Scientist: The target is a predicted Fe-Mo cluster-binding protein of the NifX family, from Bacillota, and the sequence may be one domain of it. The site is chemically mixed: a helix face with lysines, glutamates and small alanines, beside a strand and loops where greasy and charged side chains sit close together. How does one antibody cover the grease without stranding the charges?

Target sequence: MRVGFASTDGIVINEHFGHAKYWEIYDIGTELSLVETRMVRAGCNCHDPSLFEEMLNVLSDCKALFVSKIGKEAAQFVAQKGIRIFEAAGDIEEIGRVIIEQEILDEVT
Starting antibody, heavy-chain and light-chain variable domains: VH: EVQLQESGPGLVKPSETLSLTCTVSGDSISFDSWNWIRQPPGRALEWMGYILYNGRTYYSLSLRSRITISRDTSKNQYSLRLSSVTAADTAMYYCALNSGYKIAMAYWGQGTTVTVSS VL: DIVLTQSPSSLSASVGDRVTITCRASESISLGEVIIVHWFQQKPGKAPKLLIYLIDDLASGVPSRFSGSGSGTDFTLTISSLQPEDFATYYCQQFWFNRNTFGQGTKLEIK

Folding the sequences together gives this model.
Amino acid sequence: MRVGFASTDGIVINEHFGHAKYWEIYDIGTELSLVETRMVRAGCNCHDPSLFEEMLNVLSDCKALFVSKIGKEAAQFVAQKGIRIFEAAGDIEEIGRVIIEQEILDEVT
Amino acid sequence: EVQLQESGPGLVKPSETLSLTCTVSGDSISFDSWNWIRQPPGRALEWMGYILYNGRTYYSLSLRSRITISRDTSKNQYSLRLSSVTAADTAMYYCALNSGYKIAMAYWGQGTTVTVSS
Amino acid sequence: DIVLTQSPSSLSASVGDRVTITCRASESISLGEVIIVHWFQQKPGKAPKLLIYLIDDLASGVPSRFSGSGSGTDFTLTISSLQPEDFATYYCQQFWFNRNTFGQGTKLEIK
């Protein structure tokens, strides 16, 4: 399962969805594995749907995104693309451990 | 103005397949998803599933083994098939449309009643 | 799956009353998962009508006596001064994990 974390330093989740330039992409299975850092151009406090679309094109392979904050319009947009959206803060490694241990992202069938 | 109209047989025999069509008419806008919702007599709304603009489908867990939603973009039509019906599938059936990302299901058909009976 | 529980399931109120209906998402949401709720009004024999979207935005043509609020797992629909035409069943709805879910509904009767 692939996920993205909004981070300015690659260590902590610390960016608002609308301002996030850098995304740490991880594969989550029994362990948390870094895939790559991705950059998106749309770094504004936008309520413009076209800017949300541009940001999500870069992240389209992710099943879940983790940000420090997200507005209601953006959250609905992300959800409509089939992506789960979480407001979280703290170390990516700690959050990743919680995701794995608590089976947060396991699909319900 | 966008208008939705459900059509199909009002009576279906047990064990057969319920089949409905939703036809869209009116001004063209970019639509993201097409929903089917049902409501048994005197009961709550039950979301059944939807089809996205890219053809991907998602179904409620309770119905996923029996439901198929498809689209015919040349006719602006969306179809529902529900197999192996029982009396519990007797309901009013609605189609509904999300228009863009900021409007939930803002457009609804008037509904069509389907009775499952021998 | 997330279950949406509305409270109360039914109520009776007088014209002019302030009415509050709540919608709570189930505890299965964890780690700060974001939920967006919409509200629908359904009158007998009619299709549901979108009332409030994105938690607190009024749909077109909806009177200002209707309002929405909430965050996290708890959401509220308020009618500030109940009118006779507000007799209806109200549903909350959310989109989660590629699926929509409706609450069980709240029947509002005018005394």

Colleague: Residues are numbered sequentially along each chain. Nothing here has been measured at the bench; the structures and every effect on binding are computed predictions.

In the starting model the light-chain does most of the work. L31 covers target F66, I95, I99 and I104. E33 forms a salt bridge with target R84, while D56 and D57 both pair with target K72. G32 and V34 hydrogen-bond, backbone to backbone, with target E87 and I85. The heavy-chain has one steady contact, Y101 on target P49.

Scientist: Take a candidate with three light-chain changes: S30->M and E33->Y in CDR-L1, and F97->Q in CDR-L3. Does the set tend to improve or spoil binding?

Colleague: In the current lead, S30 only grazes target F86 and I104, E33 bridges R84 and rests on F86, and F97 packs on R84 and E107. The set is predicted to spoil binding, by a large margin, so the lead stays. The model finds no reliable placement for this variant, leaving no new contacts to read. One plausible factor is charge, since tyrosine cannot replace E33's salt bridge, but the three changes can't be separated.

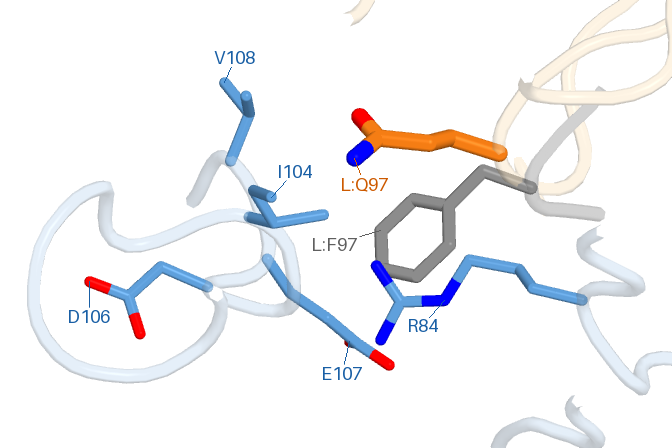
Light-chain F97->Q, old side chain in gray and new one in orange, near target residues R84, I104, D106, E107 and V108 in blue. In every panel, a dashed line is a polar contact in that particular model; only those that persist from model to model count as bonds in the text.

Scientist: Now light-chain G32->I alone, in CDR-L1. Affinity-enhancing, affinity-reducing or neutral?

Colleague: G32 shares a backbone-to-backbone hydrogen bond with target E87. The change is classed as affinity-reducing, with a large predicted loss, and the lead is unchanged. Again the model can't place the variant dependably. Probably isoleucine's bulk is hard to fit where glycine lets the backbone lie close to the target.

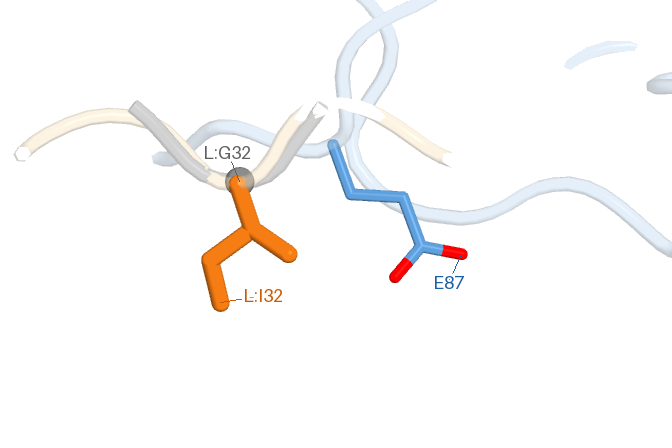
Light-chain G32->I beside target residue E87.

Scientist: On the heavy-chain, G100->R in CDR-H3. Does it sacrifice binding strength?

Colleague: G100 has no steady contact with the target here. No, predicted strength is about preserved, and the current lead stays as it was. R100 gains a salt bridge with target E53 but sits near the like charge of target K81. Elsewhere, heavy-chain I103 now packs on target Q76 and light-chain F97 on target V108. Perhaps the attraction and the repulsion roughly cancel.

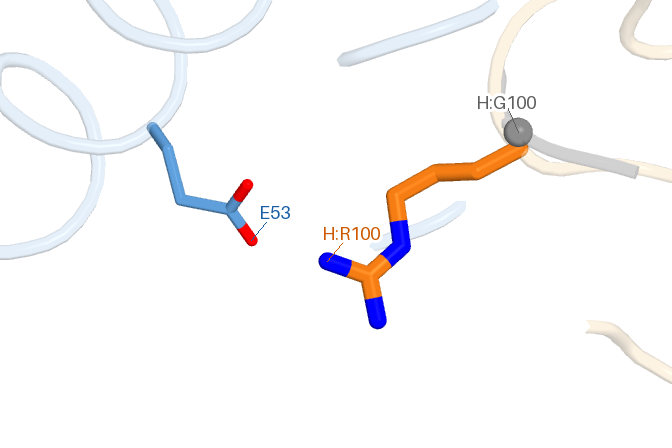
Heavy-chain G100->R near target residue E53.

Scientist: Heavy-chain I103->T, also in CDR-H3: is it likely to gain or lose affinity?

Colleague: I103 just brushes target Q80. The candidate is likely to gain affinity, a plain predicted improvement, so T103 is carried forward in a new current lead. T103 makes no steady contact itself, so the contacts don't explain the gain. A smaller, more polar side chain may simply suit a spot where isoleucine found little grease to cover.

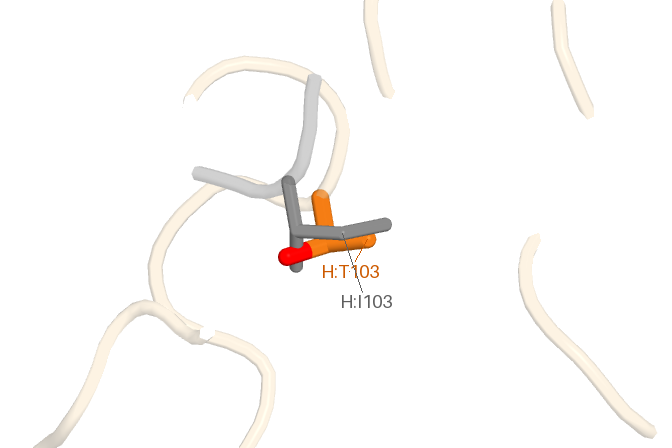
Heavy-chain I103->T, with no target residue close enough to be drawn.

Scientist: With T103 in place, what about heavy-chain D32->N in CDR-H1? Does it tend to improve or spoil binding?

Colleague: D32 has no steady target contact. The change is predicted to spoil binding, and by a lot; the lead keeps D32. N32 finds no steady contact either, and the one gain is light-chain L54 packing on target E73. Nothing in the contacts accounts for so large a loss.

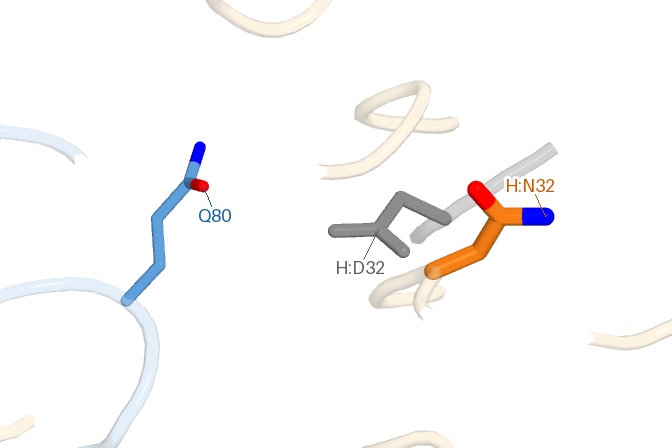
Heavy-chain D32->N near target residue Q80.

Scientist: Heavy-chain Y101->H, in CDR-H3. How would you classify it?

Colleague: Y101 now packs on target P49, E73 and F77. The histidine variant is affinity-reducing by prediction, with a large loss, and Y101 stays in the lead. The model offers no trustworthy placement for it. A likely reason is size: histidine's smaller ring can cover less of that patch.

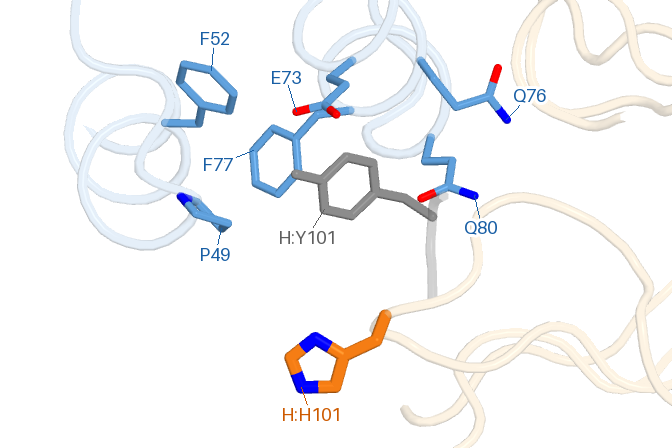
Heavy-chain Y101->H, laid onto the earlier design's pose, near target residues P49, F52, E73, Q76, F77 and Q80.

Scientist: A light-chain trio: S30->N in CDR-L1, D56->F in CDR-L2 and F95->Y in CDR-L3. Does it sacrifice binding strength?

Colleague: S30 lightly touches target Q102 and I104, D56 holds its salt bridge with K72, and F95 packs on target A79 and Q80. Yes, much of the predicted strength is sacrificed, and the lead is kept. No dependable arrangement emerges for the variant. Phenylalanine has no charge to pair with K72, which may contribute, but the trio doesn't show which change does the harm.

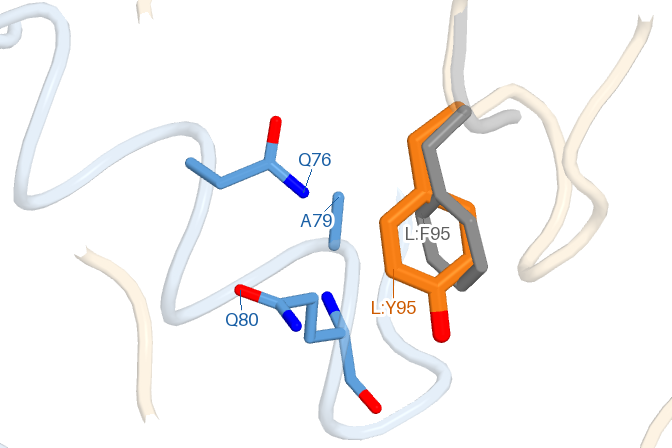
Light-chain F95->Y near target residues Q76, A79 and Q80.

Scientist: Another light-chain trio: E33->W and I36->L in CDR-L1, with R99->T in CDR-L3. Likely to gain or lose affinity?

Colleague: E33 still bridges R84 and packs on F86, I36 packs on target K72 and A75, and R99 scarcely meets target T109. The candidate is likely to lose affinity, with a large predicted drop, and the lead holds. Its placement can't be trusted, so its contacts stay unknown. Losing E33's negative charge opposite R84 is a reasonable suspect, though not an isolated one.

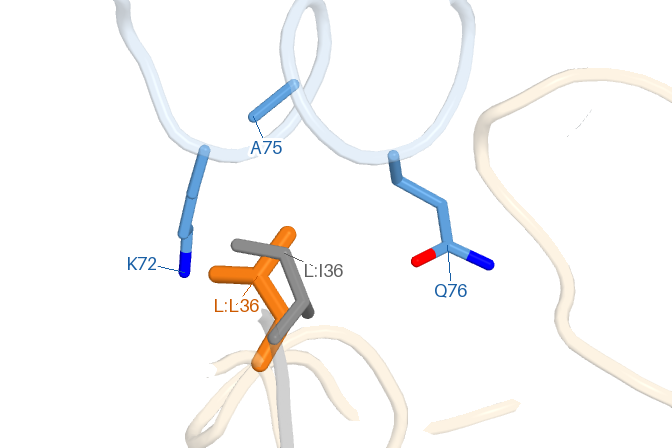
Light-chain I36->L near target residues K72, A75 and Q76.

Scientist: Light-chain V37->I, a single methylene more in CDR-L1. Does that tend to improve or spoil binding?

Colleague: V37 doesn't steadily touch the target. The change is predicted to spoil binding, a plain loss rather than a large one, so V37 remains. I37 makes no steady contact either, though light-chain L54 now packs on target E73. The contacts leave the result unexplained.

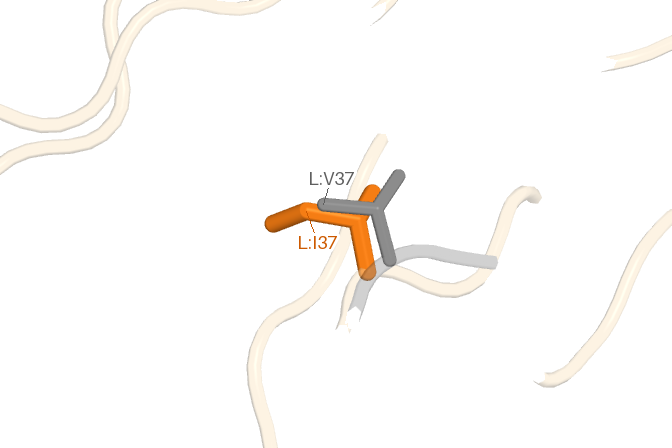
Light-chain V37->I, with no target residue close enough to be drawn.

Scientist: Heavy-chain D32->N returns, joined by light-chain I29->F in CDR-L1 and N100->W in CDR-L3. What class does this candidate fall in?

Colleague: None of the three old residues has a steady target contact. Together the changes are predicted to be affinity-enhancing, a plain gain, and all three join T103 in the new current lead. N32 now hydrogen-bonds with target Q80 and K81 and packs on both, and W100 packs on target A79; F29 touches nothing steadily. Heavy-chain L52 reaches K81 and G82, and Y53 reaches K81. In exchange, light-chain V34 leaves I70, I36 leaves K72 and F95 leaves Q80. Polar asparagine plausibly suits its polar neighbors, but D32->N alone fared badly, so the credit belongs to the combination.

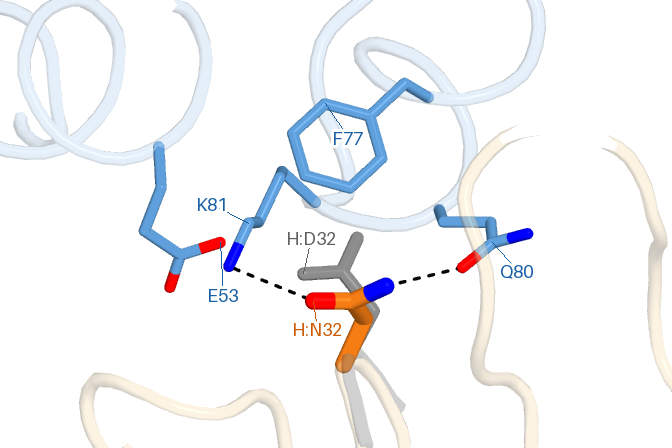
Heavy-chain D32->N, with the old binder laid onto the new pose, near target residues E53, F77, Q80 and K81.

Scientist: Then light-chain W100->F, on its own. Does it sacrifice binding strength?

Colleague: W100 packs on target A79. Yes, predicted strength falls heavily, and W100 stays. F100 has no steady contact, and the heavy-chain loses ground too: L52 no longer packs on K81, and the side chains of N54 and R56 lose their hydrogen bonds to the backbones of target S60 and D61. Phenylalanine's smaller aromatic surface is the likely starting point.

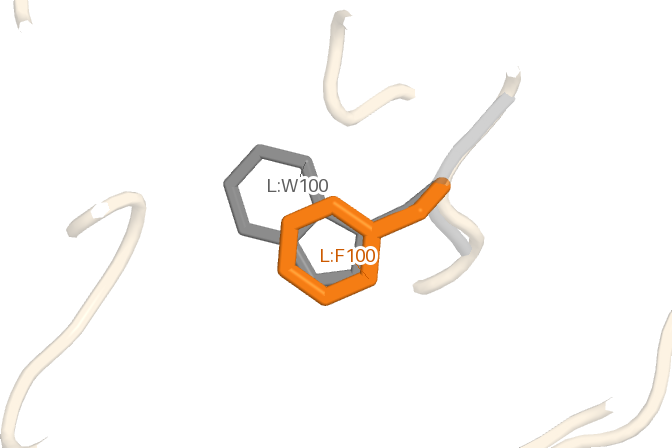
Light-chain W100->F, with the old binder laid onto the new pose and no target residue close enough to be drawn.

Scientist: Heavy-chain G100->A with light-chain F95->N and F97->T: likely to gain or lose affinity?

Colleague: In this lead, G100's backbone hydrogen-bonds to target Q80, F95 packs on target A79, G82, I83 and R84, and F97 packs on R84, D106 and E107. The candidate is likely to lose affinity, a plain predicted loss, and the lead stands. A100 has no steady contact, N95 merely skims Q76, A79 and Q80, and T97 keeps only R84. The binder shifts, and N32 gives up its packing on Q80 and K81 and its hydrogen bond to K81. New packing by heavy-chain T103 on Q76, and by light-chain V34 on I70 and I36 on K72, doesn't rescue it. Losing two aromatic surfaces probably matters, but the changes came as a set.

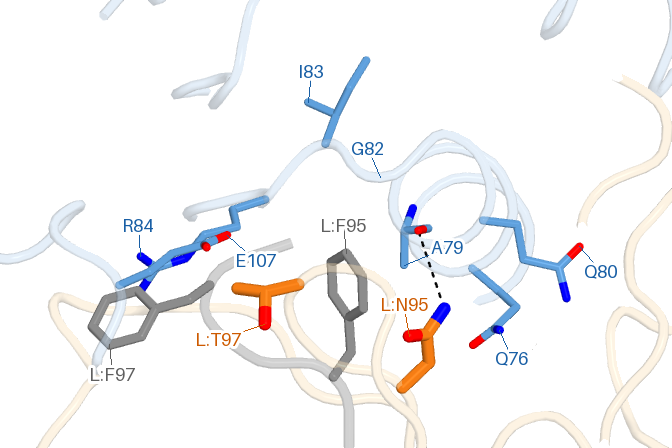
Light-chain F95->N and F97->T near target residues Q76, A79, Q80, G82, I83, R84 and E107.

Scientist: Light-chain L31->M and V34->A in CDR-L1, plus L54->F in CDR-L2. Do they tend to improve or spoil binding?

Colleague: L31 covers target F86, I95, V98, I99 and I104. V34 packs on A75, I85 and E87 and keeps its backbone pairing with I85, while L54 packs on K72, E73 and Q76. The set is predicted to spoil binding badly, and the lead is unchanged. The model can't commit to a placement. Alanine's smaller greasy surface at 34 may be part of it, but no single change is isolated.

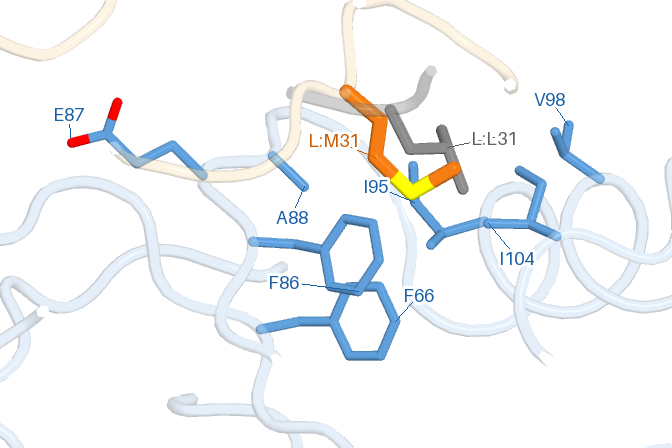
Light-chain L31->M near target residues F66, F86, E87, A88, I95, V98 and I104.

Scientist: Heavy-chain N32->G and L52->G, with light-chain R99->K. Which class?

Colleague: N32 hydrogen-bonds with and packs on Q80 and K81, L52 packs on K81 and G82, and R99 forms a salt bridge with target E107. Affinity-reducing, with a large predicted loss; the lead keeps all three residues. None of the replacements makes a steady contact. The binder shifts, and heavy-chain N54 and R56 lose their holds on S60 and D61, while T103 packs on Q76 and light-chain F95 on Q80. Glycine has no side chain to restore the lost contacts, which likely contributes.

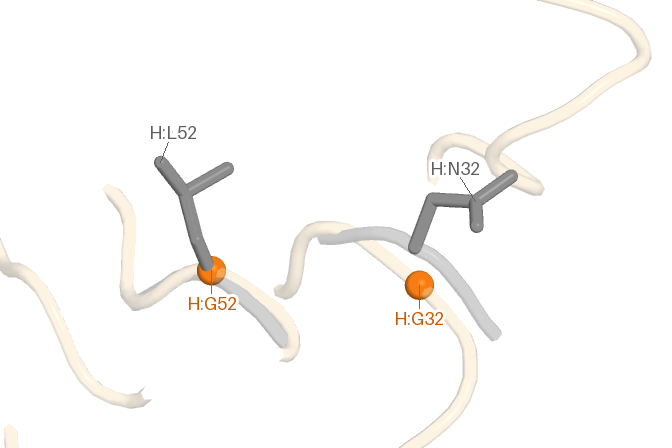
Heavy-chain N32->G and L52->G, with the old binder laid onto the new pose and no target residue close enough to be drawn.

Scientist: Light-chain S30->G, V34->I and F97->Y. Is binding strength sacrificed?

Colleague: S30 grazes F86 and I104, V34 packs on A75, I85 and E87 and pairs with I85's backbone, and F97 packs on R84, D106 and E107. Yes, a large predicted sacrifice, and the lead remains. G30 touches nothing steadily. I34 keeps the backbone bond but packs only on E87. Y97 packs on R84, E107 and V108 and hydrogen-bonds to V108's backbone. Light-chain I36, H38 and N98 also gain contacts, with K72, Q76 and G82, while heavy-chain N32 and L52 lose some of theirs with Q80 and K81. That mixed ledger doesn't explain so large a loss.

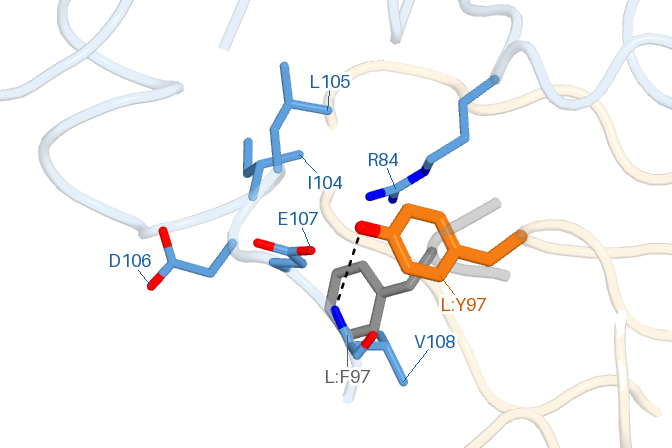
Light-chain F97->Y near target residues R84, I104, L105, D106, E107 and V108.

Scientist: And heavy-chain Y101->L with light-chain L54->F and N98->E: likely to gain or lose affinity?

Colleague: Y101 hydrogen-bonds with target H47 and packs on H47, P49, F52, E73, A74 and F77. L54 packs on K72, E73 and Q76. N98's side chain hydrogen-bonds to the backbones of target K63 and G82, and it packs on R84. The candidate is likely to lose affinity, a plain predicted loss, and is not carried forward. L101 keeps P49, F52, E73 and F77 but not H47 or A74. F54 packs on K72, A75 and Q76, and E98 keeps only R84. Heavy-chain L61 gains V108, while N54 and R56 lose S60 and D61. Leucine's side chain can't hydrogen-bond to H47, a likely part of the cost.

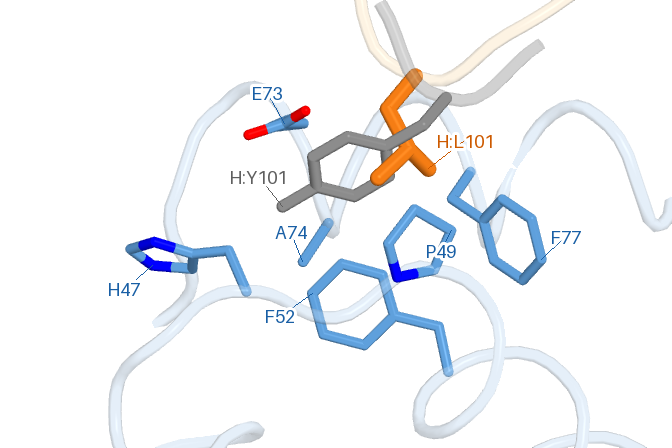
Heavy-chain Y101->L near target residues H47, P49, F52, E73, A74 and F77.

Scientist: So which design stands at the end?

Colleague: The one with heavy-chain D32->N and I103->T and light-chain I29->F and N100->W. It is predicted to bind far better than the start, and its modelled interface is confident.

Final antibody, heavy-chain and light-chain variable domains: VH: EVQLQESGPGLVKPSETLSLTCTVSGDSISFNSWNWIRQPPGRALEWMGYILYNGRTYYSLSLRSRITISRDTSKNQYSLRLSSVTAADTAMYYCALNSGYKTAMAYWGQGTTVTVSS VL: DIVLTQSPSSLSASVGDRVTITCRASESFSLGEVIIVHWFQQKPGKAPKLLIYLIDDLASGVPSRFSGSGSGTDFTLTISSLQPEDFATYYCQQFWFNRWTFGQGTKLEIK

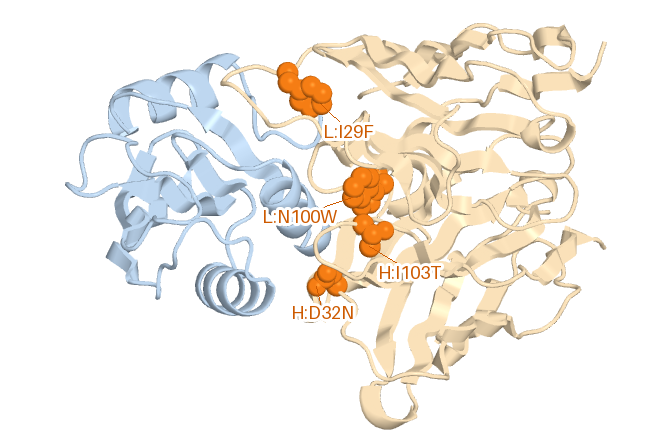
The whole final complex, target in pale blue and binder in pale orange, with the side chains that differ from the start as orange spheres.

Scientist: What does this target want from a binder, then?

Colleague: The predictions favor matching each patch with its own chemistry. Opposite K72 and R84 they favor acids: light-chain D56 and E33, whose uncharged replacements appear only in losing sets. Opposite E107, light-chain R99 supplies the positive charge, and neither threonine nor lysine there belongs to a winning set.

For the greasy patches, they favor keeping light-chain L31 over F86, I95, V98, I99 and I104, with V34, I36 and L54 alongside. Aromatics belong at heavy-chain Y101, in the pocket lined by P49, F52 and F77, and at light-chain W100 on A79. The evidence is firmest there, because Y101->H and W100->F each lose heavily alone. Light-chain F95 and F97 also look worth keeping, though their replacements were only tried in groups.

Around Q80 and K81, a polar heavy-chain N32 fits, but only in the company of the other changes. T103 helps for reasons the contacts don't show.

Scientist: And what should be avoided?

Colleague: Bulk at light-chain G32, where the backbone meets E87, and even the small enlargement at V37. Be wary, too, of judging a change by its new contacts alone: arginine at heavy-chain 100 gains a salt bridge for no predicted benefit, and tyrosine at light-chain 97 gains a hydrogen bond within a set that loses badly.